# Fitting a minibinder to a HEPN domain, swap by swap

A glycine sits partway along one of the target's helices, right beside an arginine. With no side chain of its own, it leaves room for a partner to come close. The target is a HEPN domain-containing protein from Frankiaceae, and the partner is a helical minibinder of 65 residues.

Target sequence: MSVMTPLEWQSVASERSRDAEVLHQAERSLAAAYMAWYTVECLAKALIAARGGTPPTGSGAGHDLALLLDLAGFRRSDFSVDIRTHYEQRTVGMRYEYEGTERHREQFRAAVDLAGRLTTRLRRVSARRDR

Starting binder: MTLIEEAKDLLEKVGDSPDLEFIINAARYMVEAAEDEEPTDDQRRALEEALEVLRDHVEELEKRQ

Here is the predicted structure of the unmutated complex.
């Protein structure tokens, strides 16, 4: 489709986050985590675009969280080993797993944390441009 | 005041701020998780970062009163 602005990416992220919240409250931890990772993808793409880059949107690179975070300006040292483990282990294969494992709840919490950290960076980029 | 107690206080005061949606969510779900389990070191650090933003926002809101 057309190239999206940072605000459009943030709007999609908000929609996916609301989906994730509904699923989390219904104790659908796998689906909640899956949607929360989409929130992170969208926010990373928003940040890439806000920094003047072109976020990847293809089926491979567009879903590679480690790549997206790198392009968004994060270093691996910005994250603990635990957080890196979660986002590096998130794959499309997650959709074939069964519901109810503690790993899915941990995935959800990691994704929500990353969304907050991405938003902090987006606010800093926006503040710099307004100066 | 404990980190969790401060988080609950700030979340109540910050209200609905779309600009901070994801930061509020991060703090809220961390508080929720803490009801069942002790937070990990990562979770504590993430919460501390979120609360720095929320503190600043609440201070700005209180100045407008």
């Amino acid at each position: 489709m057309s190239v999206m602005t940072p605000l459009e990416w943030q709007s999609v992220a908000s929609e996916r986050s609301r989906d994730a919240e509904v699923l989390h409250q219904a104790e659908r931890s796998l689906a909640a985590a899956y949607m929360a990772w989409y929130t992170v993808e969208c926010l990373a793409k928003a940040l890439i675009a806000a920094r003047g880059g072109t976020p990847p949107t293809g089926s491979g690179a567009g879903h590679d969280l480690a790549l997206l975070l790198d392009l968004a300006g994060f270093r691996r040292s910005d994250f603990s080993v635990d957080i890196r483990t979660h986002y590096e282990q998130r794959t499309v294969g997650m959709r074939y797993e069964y519901e109810g494992t503690e790993r899915h709840r941990e995935q959800f919490r990691a994704a929500v944390d990353l969304a907050g950290r991405l938003t902090t960076r987006l606010r800093r980029v926006s503040a710099r441009r307004d100066r | 005041m404990t980190l969790i107690e401060e988080a609950k206080d700030l979340l109540e005061k910050v209200g609905d701020s779309p600009d901070l949606e994801f930061i509020i969510n991060a703090a809220r779900y961390m508080v929720e998780a803490a009801e069942d389990e002790e937070p990990t070191d990562d979770q504590r650090r993430a919460l501390e970062e979120a609360l720095e933003v929320l503190r600043d926002h609440v201070e700005e809101l209180e100045k407008r009163q």

Every structure and outcome here is computed, and none has been measured in the lab. At each step, a script makes a swap in the parent, the best binder design so far.

## Step 1: D19T

Is D19T worth synthesizing for tighter binding?

Result: Probably not; predicted binding looks unchanged, and the parent stays.

The binder's Asp19 lies in a loop and forms a salt bridge with target Arg123, which neutral threonine only grazes. Elsewhere, binder Phe22 picks up target Thr119, and binder Asp42 picks up target Ser80 and Arg117. Either the bridge matters little or these gains offset its loss.

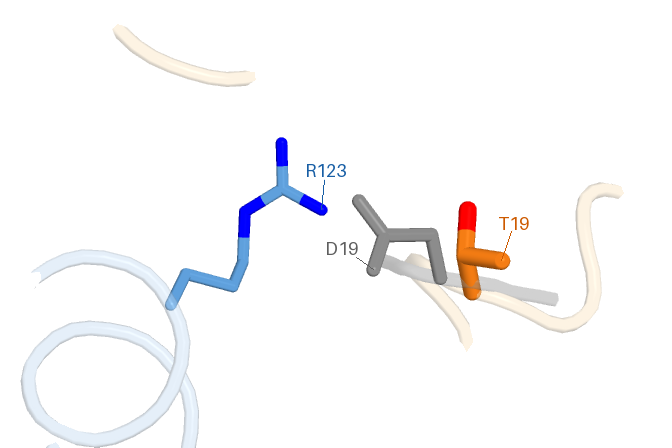
D19T beside target Arg123, with the old side chain gray, the new one orange and the target blue. Only one of the repeated predictions is pictured each time, with dashes for its possible hydrogen bonds; the discussion ignores those that don't recur across predictions.

## Step 2: A33E

Is the A33E version a better binder than the parent?

Result: Yes, it is predicted to be better, and it becomes the parent.

Alanine and glutamate at this spot in helix 2 both just brush target Arg109. The changes lie elsewhere: binder Tyr29 gains a hydrogen bond to target Glu21, and binder Asp42 engages target Ser80 and Arg117. A like-charge encounter between binder Glu37 and target Glu102 disappears, as do hydrogen bonds to target Ser17 and His24. An acid near an arginine may help, but the contacts single out no cause.

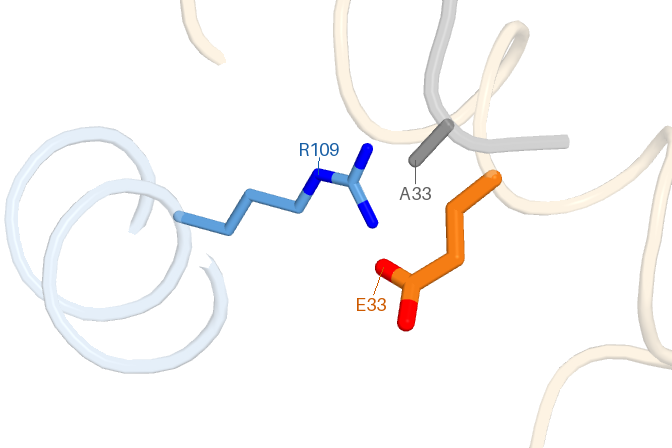
A33E beside target Arg109.

## Step 3: F22V

Does F22V hold the target more firmly?

Result: No, far less firmly in the prediction, so Phe22 stays.

From helix 2, the binder's Phe22 nestles among target Ala13, Ser14, Ser17, Thr39, Leu43, Ala115 and Thr119. With valine, no reliable bound arrangement emerges. Valine is also hydrophobic, but it is probably too short to fill this pocket.

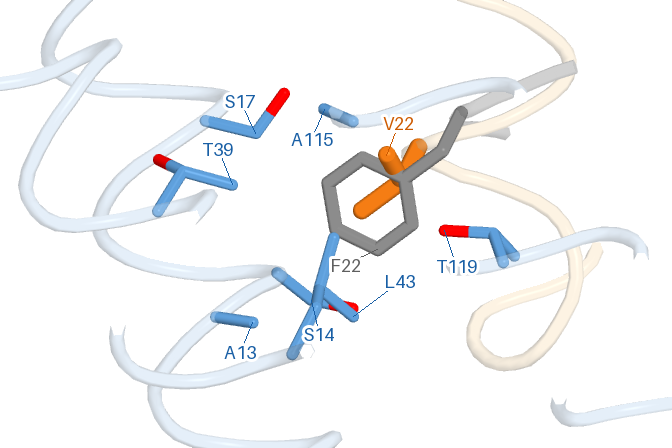
F22V among target Ala13, Ser14, Ser17, Thr39, Leu43, Ala115 and Thr119.

## Step 4: L20P

Is L20P worth making for a tighter grip?

Result: No, it is expected to bind far worse, and it is dropped.

The binder's Leu20, in the loop before helix 2, rests against target Arg123. The proline variant cannot be placed on the target with confidence. Proline has less reach and restricts the backbone, so lost packing or a distorted loop could be responsible.

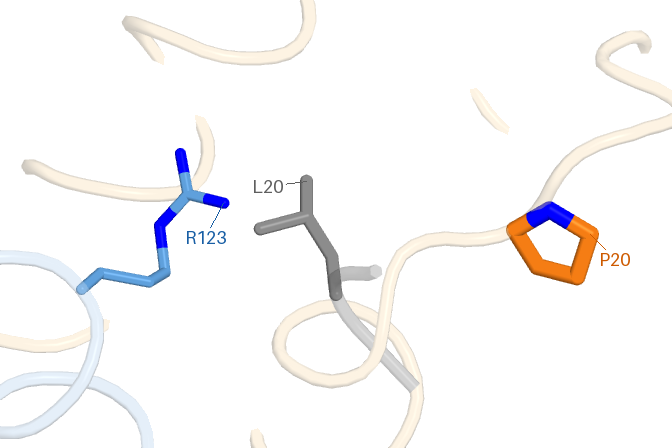
L20P near target Arg123, with the variant overlaid on the parent's pose.

## Step 5: A26G

Does A26G make a better binder?

Result: No, it is modelled as a poorer one, and Ala26 stays.

The binder's Ala26 presses its methyl group against target Val112. Glycine hardly reaches that valine, and binder Met30 also loses its packing against target Asp113. The swap likely costs a snug hydrophobic contact and may loosen helix 2.

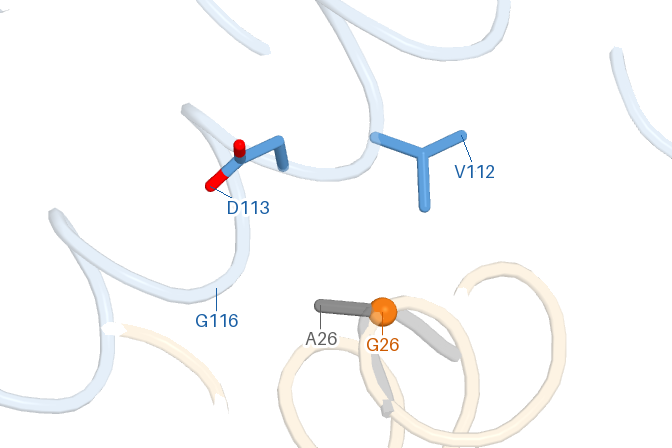
A26G with target Val112, Asp113 and Gly116.

## Step 6: Y29I

Does Y29I leave the target more firmly bound?

Result: No, predicted binding is far weaker, and the parent stands.

The binder's Tyr29, in helix 2, hydrogen-bonds to target Glu21 and lies against it, as well as target His24 and Phe108. Isoleucine yields no trustworthy pose. Its branching close to the backbone may fit poorly here, though this swap alone cannot show that tyrosine is required.

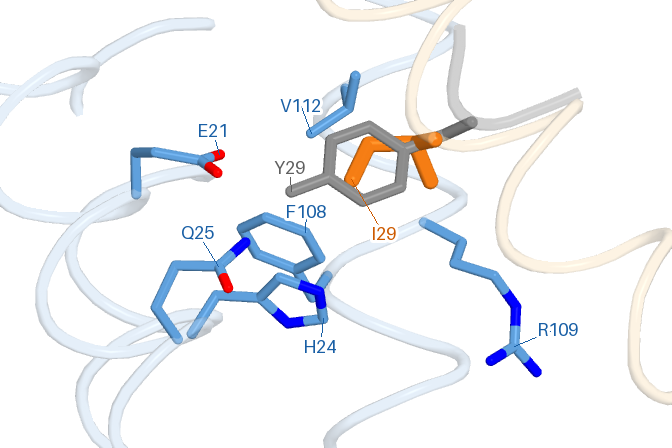
Y29I with target Glu21, His24, Gln25, Phe108, Arg109 and Val112.

## Step 7: D42G

Is D42G worth synthesizing to tighten binding?

Result: No, it is predicted to bind worse, so Asp42 stays.

In helix 3, the binder's Asp42 hydrogen-bonds to target Ser80 and forms a salt bridge with target Arg117. Glycine keeps no lasting contact. A new touch between binder Val53 and target Thr120 apparently cannot replace those polar links.

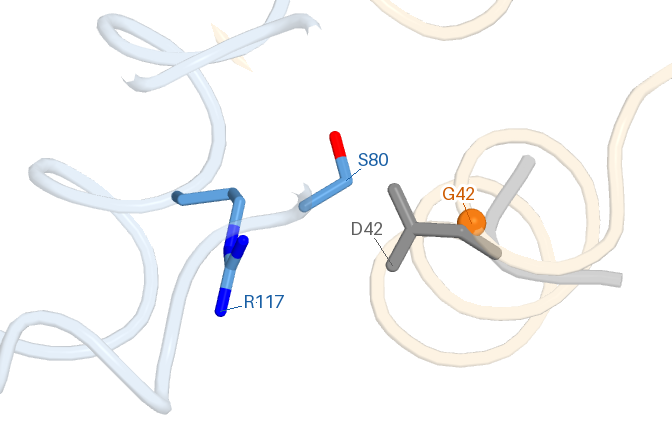
D42G with target Ser80 and Arg117.

## Step 8: I23D

Is the I23D version better than the parent?

Result: No, it is computed to be a far poorer binder and is set aside.

The binder's Ile23, in helix 2, covers target Gly116, the glycine beside the arginine, and target Thr119. Aspartate leaves the complex without a dependable pose. Burying a charge against this uncharged patch is probably costly, since the acid must shed its water.

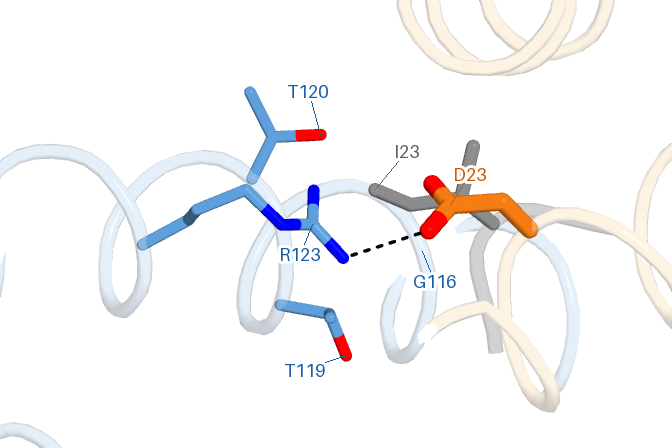
I23D with target Gly116, Thr119, Thr120 and Arg123.

## Step 9: E32R

Does E32R grip the target more firmly?

Result: No, the modelled grip is far weaker, and Glu32 stays.

In this parent, Glu32 of helix 2 forms a salt bridge with target Arg109. Arginine finds no stable partner. Binder Glu33 settles against target Arg109, while binder Met30 slips off target Asp113. The charge reversal plausibly turns attraction into repulsion.

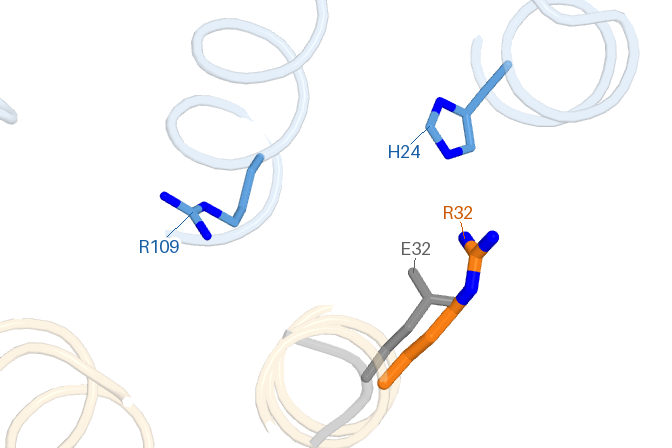
E32R with target His24 and Arg109.

## Step 10: A50M

Is A50M worth making if the goal is tighter binding?

Result: Yes, likely so; predicted binding improves, and this becomes the parent.

The binder's Ala50, in helix 3, makes no consistent contact. Methionine reaches target Gly116 and Arg117, and binder Ala46 now rests on that arginine too. A long, flexible, nonpolar side chain seems well suited to the space over the glycine and along the arginine's hydrocarbon stem.

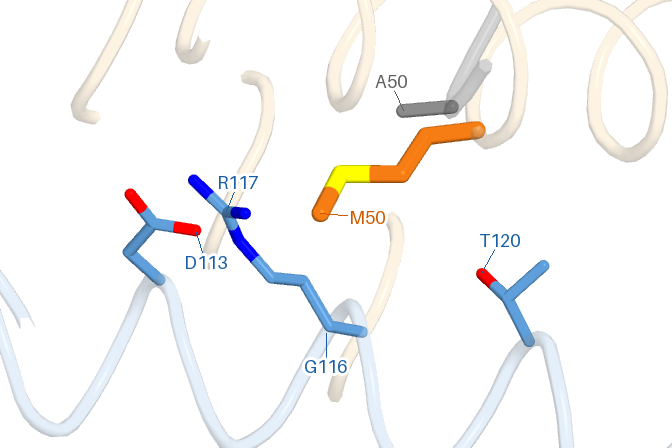
A50M with target Asp113, Gly116, Arg117 and Thr120.

## Step 11: D19E

Is D19E a better binder than the parent?

Result: No, they are predicted to be on par, and Asp19 stays.

The binder's loop residue Asp19 now only skims target Thr119 and Arg123. Glutamate has the same charge and more reach, yet it merely brushes the arginine.

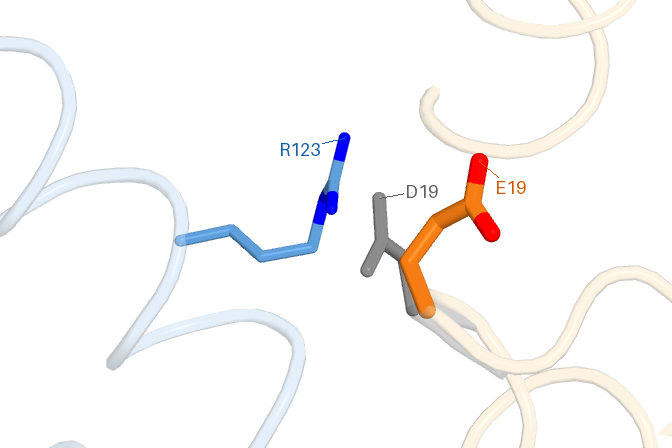
D19E beside target Arg123.

## Step 12: D42R

Does D42R hold the target more firmly?

Result: No, far less firmly by prediction, and the swap is dropped.

The binder's Asp42 touches target Ser80 and pairs with target Arg117. Arginine instead hydrogen-bonds to the backbone of target Ser77 and leans on target Phe79. Together with D42G, this suggests that the acid's pairing is worth more than the replacement contacts.

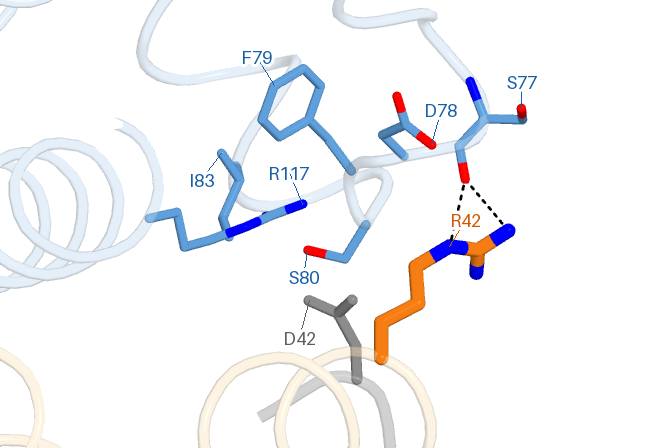
D42R with target Ser77, Asp78, Phe79, Ser80, Ile83 and Arg117.

## Step 13: Y29P

Is Y29P worth synthesizing for a tighter complex?

Result: Probably not; computed binding is about the same, so Tyr29 stays.

Proline gives up tyrosine's contacts with target Glu21, His24 and Phe108, keeping only target Arg109. Binder Ala26 loses target Val112, while binder Val53 gains target Thr120. Proline usually disrupts helices, and the contacts do not explain why it is tolerated when isoleucine, in an earlier parent, is not.

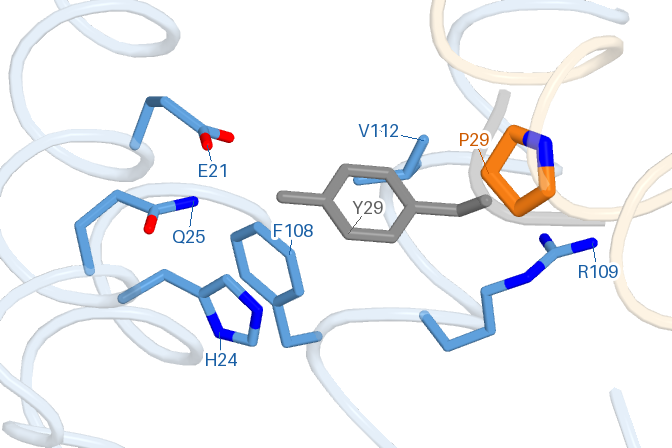
Y29P with target Glu21, His24, Gln25, Phe108, Arg109 and Val112.

## Step 14: M30K

Does M30K make a better binder?

Result: Yes, it is the better binder in the prediction and becomes the parent.

The binder's Met30, in helix 2, scarcely meets target Asp113 in the outgoing parent. Lysine forms a salt bridge with it. This also brings a positive charge near target Arg117, but the attraction appears to outweigh the repulsion.

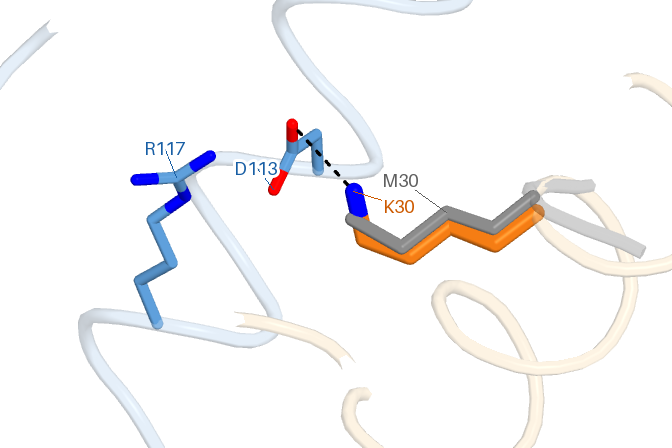
M30K with target Asp113 and Arg117.

## Step 15: E21K

Does E21K leave the target more firmly bound?

Result: No, it is expected to bind less firmly, and the parent stands.

The binder's Glu21, early in helix 2, hydrogen-bonds to target Ser14 and forms a salt bridge with target Arg18. Lysine makes only glancing contact there, and binder Tyr29 loses its packing against the target's Glu21 and His24. A positive side chain is probably unwelcome beside that arginine.

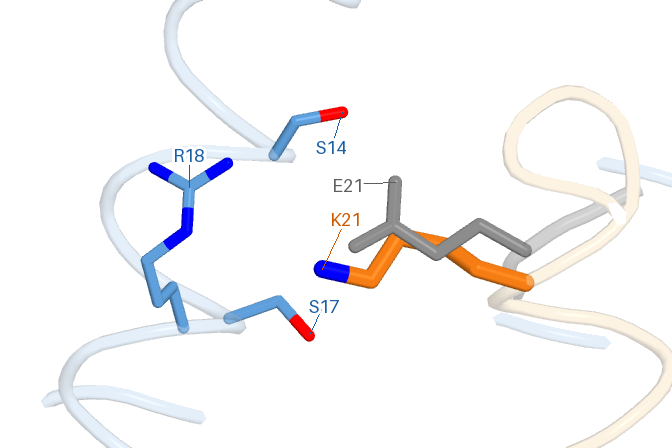
E21K with target Ser14, Ser17 and Arg18.

## Step 16: D19E

Is D19E worth making in the parent that carries M30K?

Result: Probably not; predicted binding looks unchanged, and Asp19 is kept.

Both acids only graze target Arg123. With threonine also making little difference earlier, this loop position looks peripheral.

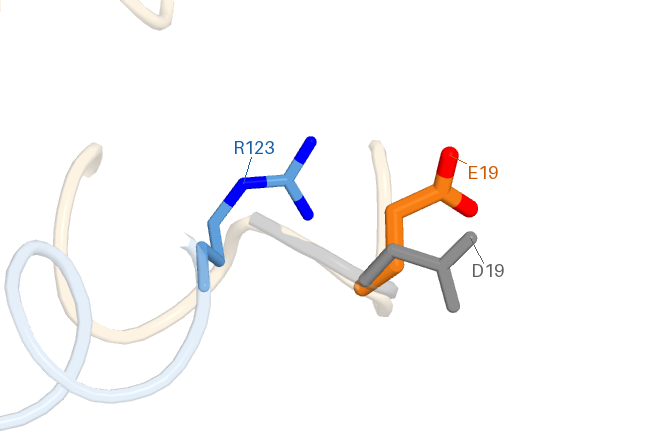
D19E next to target Arg123.

## Step 17: Y29M

Is the Y29M version a better binder?

Result: No, it is modelled as on par, and Tyr29 remains.

Methionine trades tyrosine's contacts with target Glu21, His24 and Phe108 for packing against target Arg109, Val112 and Asp113. The exchange seems roughly even, suggesting that neither the ring nor its hydrogen bond is essential.

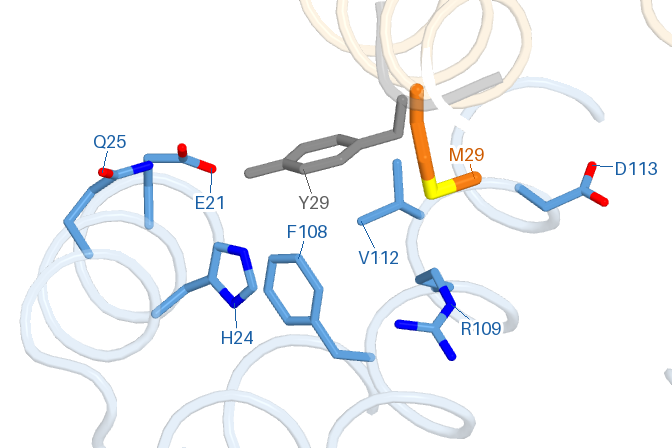
Y29M with target Glu21, His24, Phe108, Arg109, Val112 and Asp113.

## Step 18: A46Q

Does A46Q grip the target more firmly?

Result: No, less firmly in the prediction, so Ala46 stays.

The binder's Ala46, in helix 3, sits against target Arg117. Glutamine keeps that contact and adds a hydrogen bond, but binder Asp42 loses its salt bridge to the same arginine. Binder Glu33 also loses its packing against target Arg109. Although binder Lys30 is no longer close to target Arg117, glutamine may be displacing a more valuable partner.

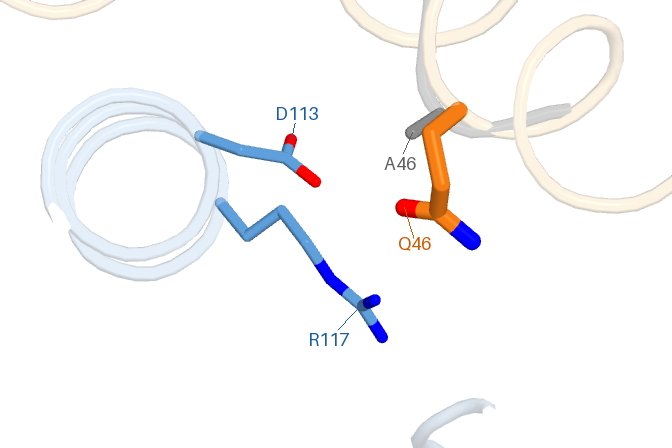
A46Q with target Asp113 and Arg117.

## What this target wants

The best design carries A33E+A50M+M30K. It is predicted to bind far better than the start, with a confidently modelled interface.

Final binder: MTLIEEAKDLLEKVGDSPDLEFIINAARYKVEEAEDEEPTDDQRRALEEMLEVLRDHVEELEKRQ

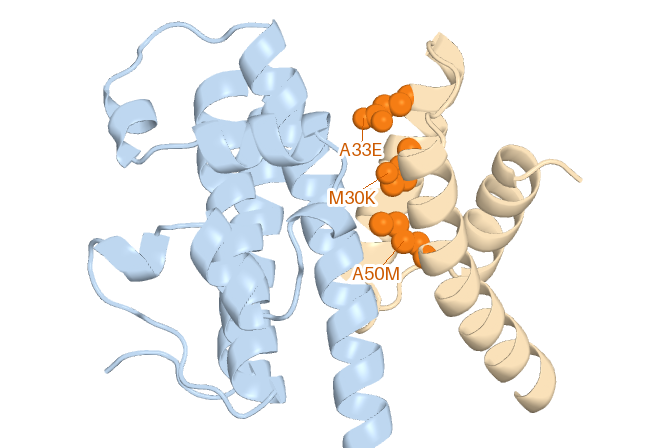
The final complex, with the target pale blue, the binder pale orange and the side chains changed from the start as orange spheres.

The predictions favor a nonpolar center on the binder. Phe22 supplies a large ring for the pocket by target Thr39 and Leu43, Ile23 meets target Thr119, and Leu20 rests on target Arg123. Small Ala26 suits target Val112, while long Met50 reaches target Gly116 and Arg117.

Around that center, they favor matched charges: binder Glu21 for target Arg18, binder Lys30 for target Asp113, and binder Asp42 for target Arg117, with binder Ala46 kept small nearby. Acids are also favored at binder positions 32 and 33, near target Arg109, with Glu33 holding that salt bridge in the final design.

They disfavor shrinking binder Phe22 or Ala26, putting an acid at 23 or proline at 20, removing the acid at 42, and reversing the charge at 21, 32 or 42. Binder position 19 tolerates both threonine and glutamate. Position 29 accepts methionine or proline with no predicted gain, but isoleucine there is best avoided.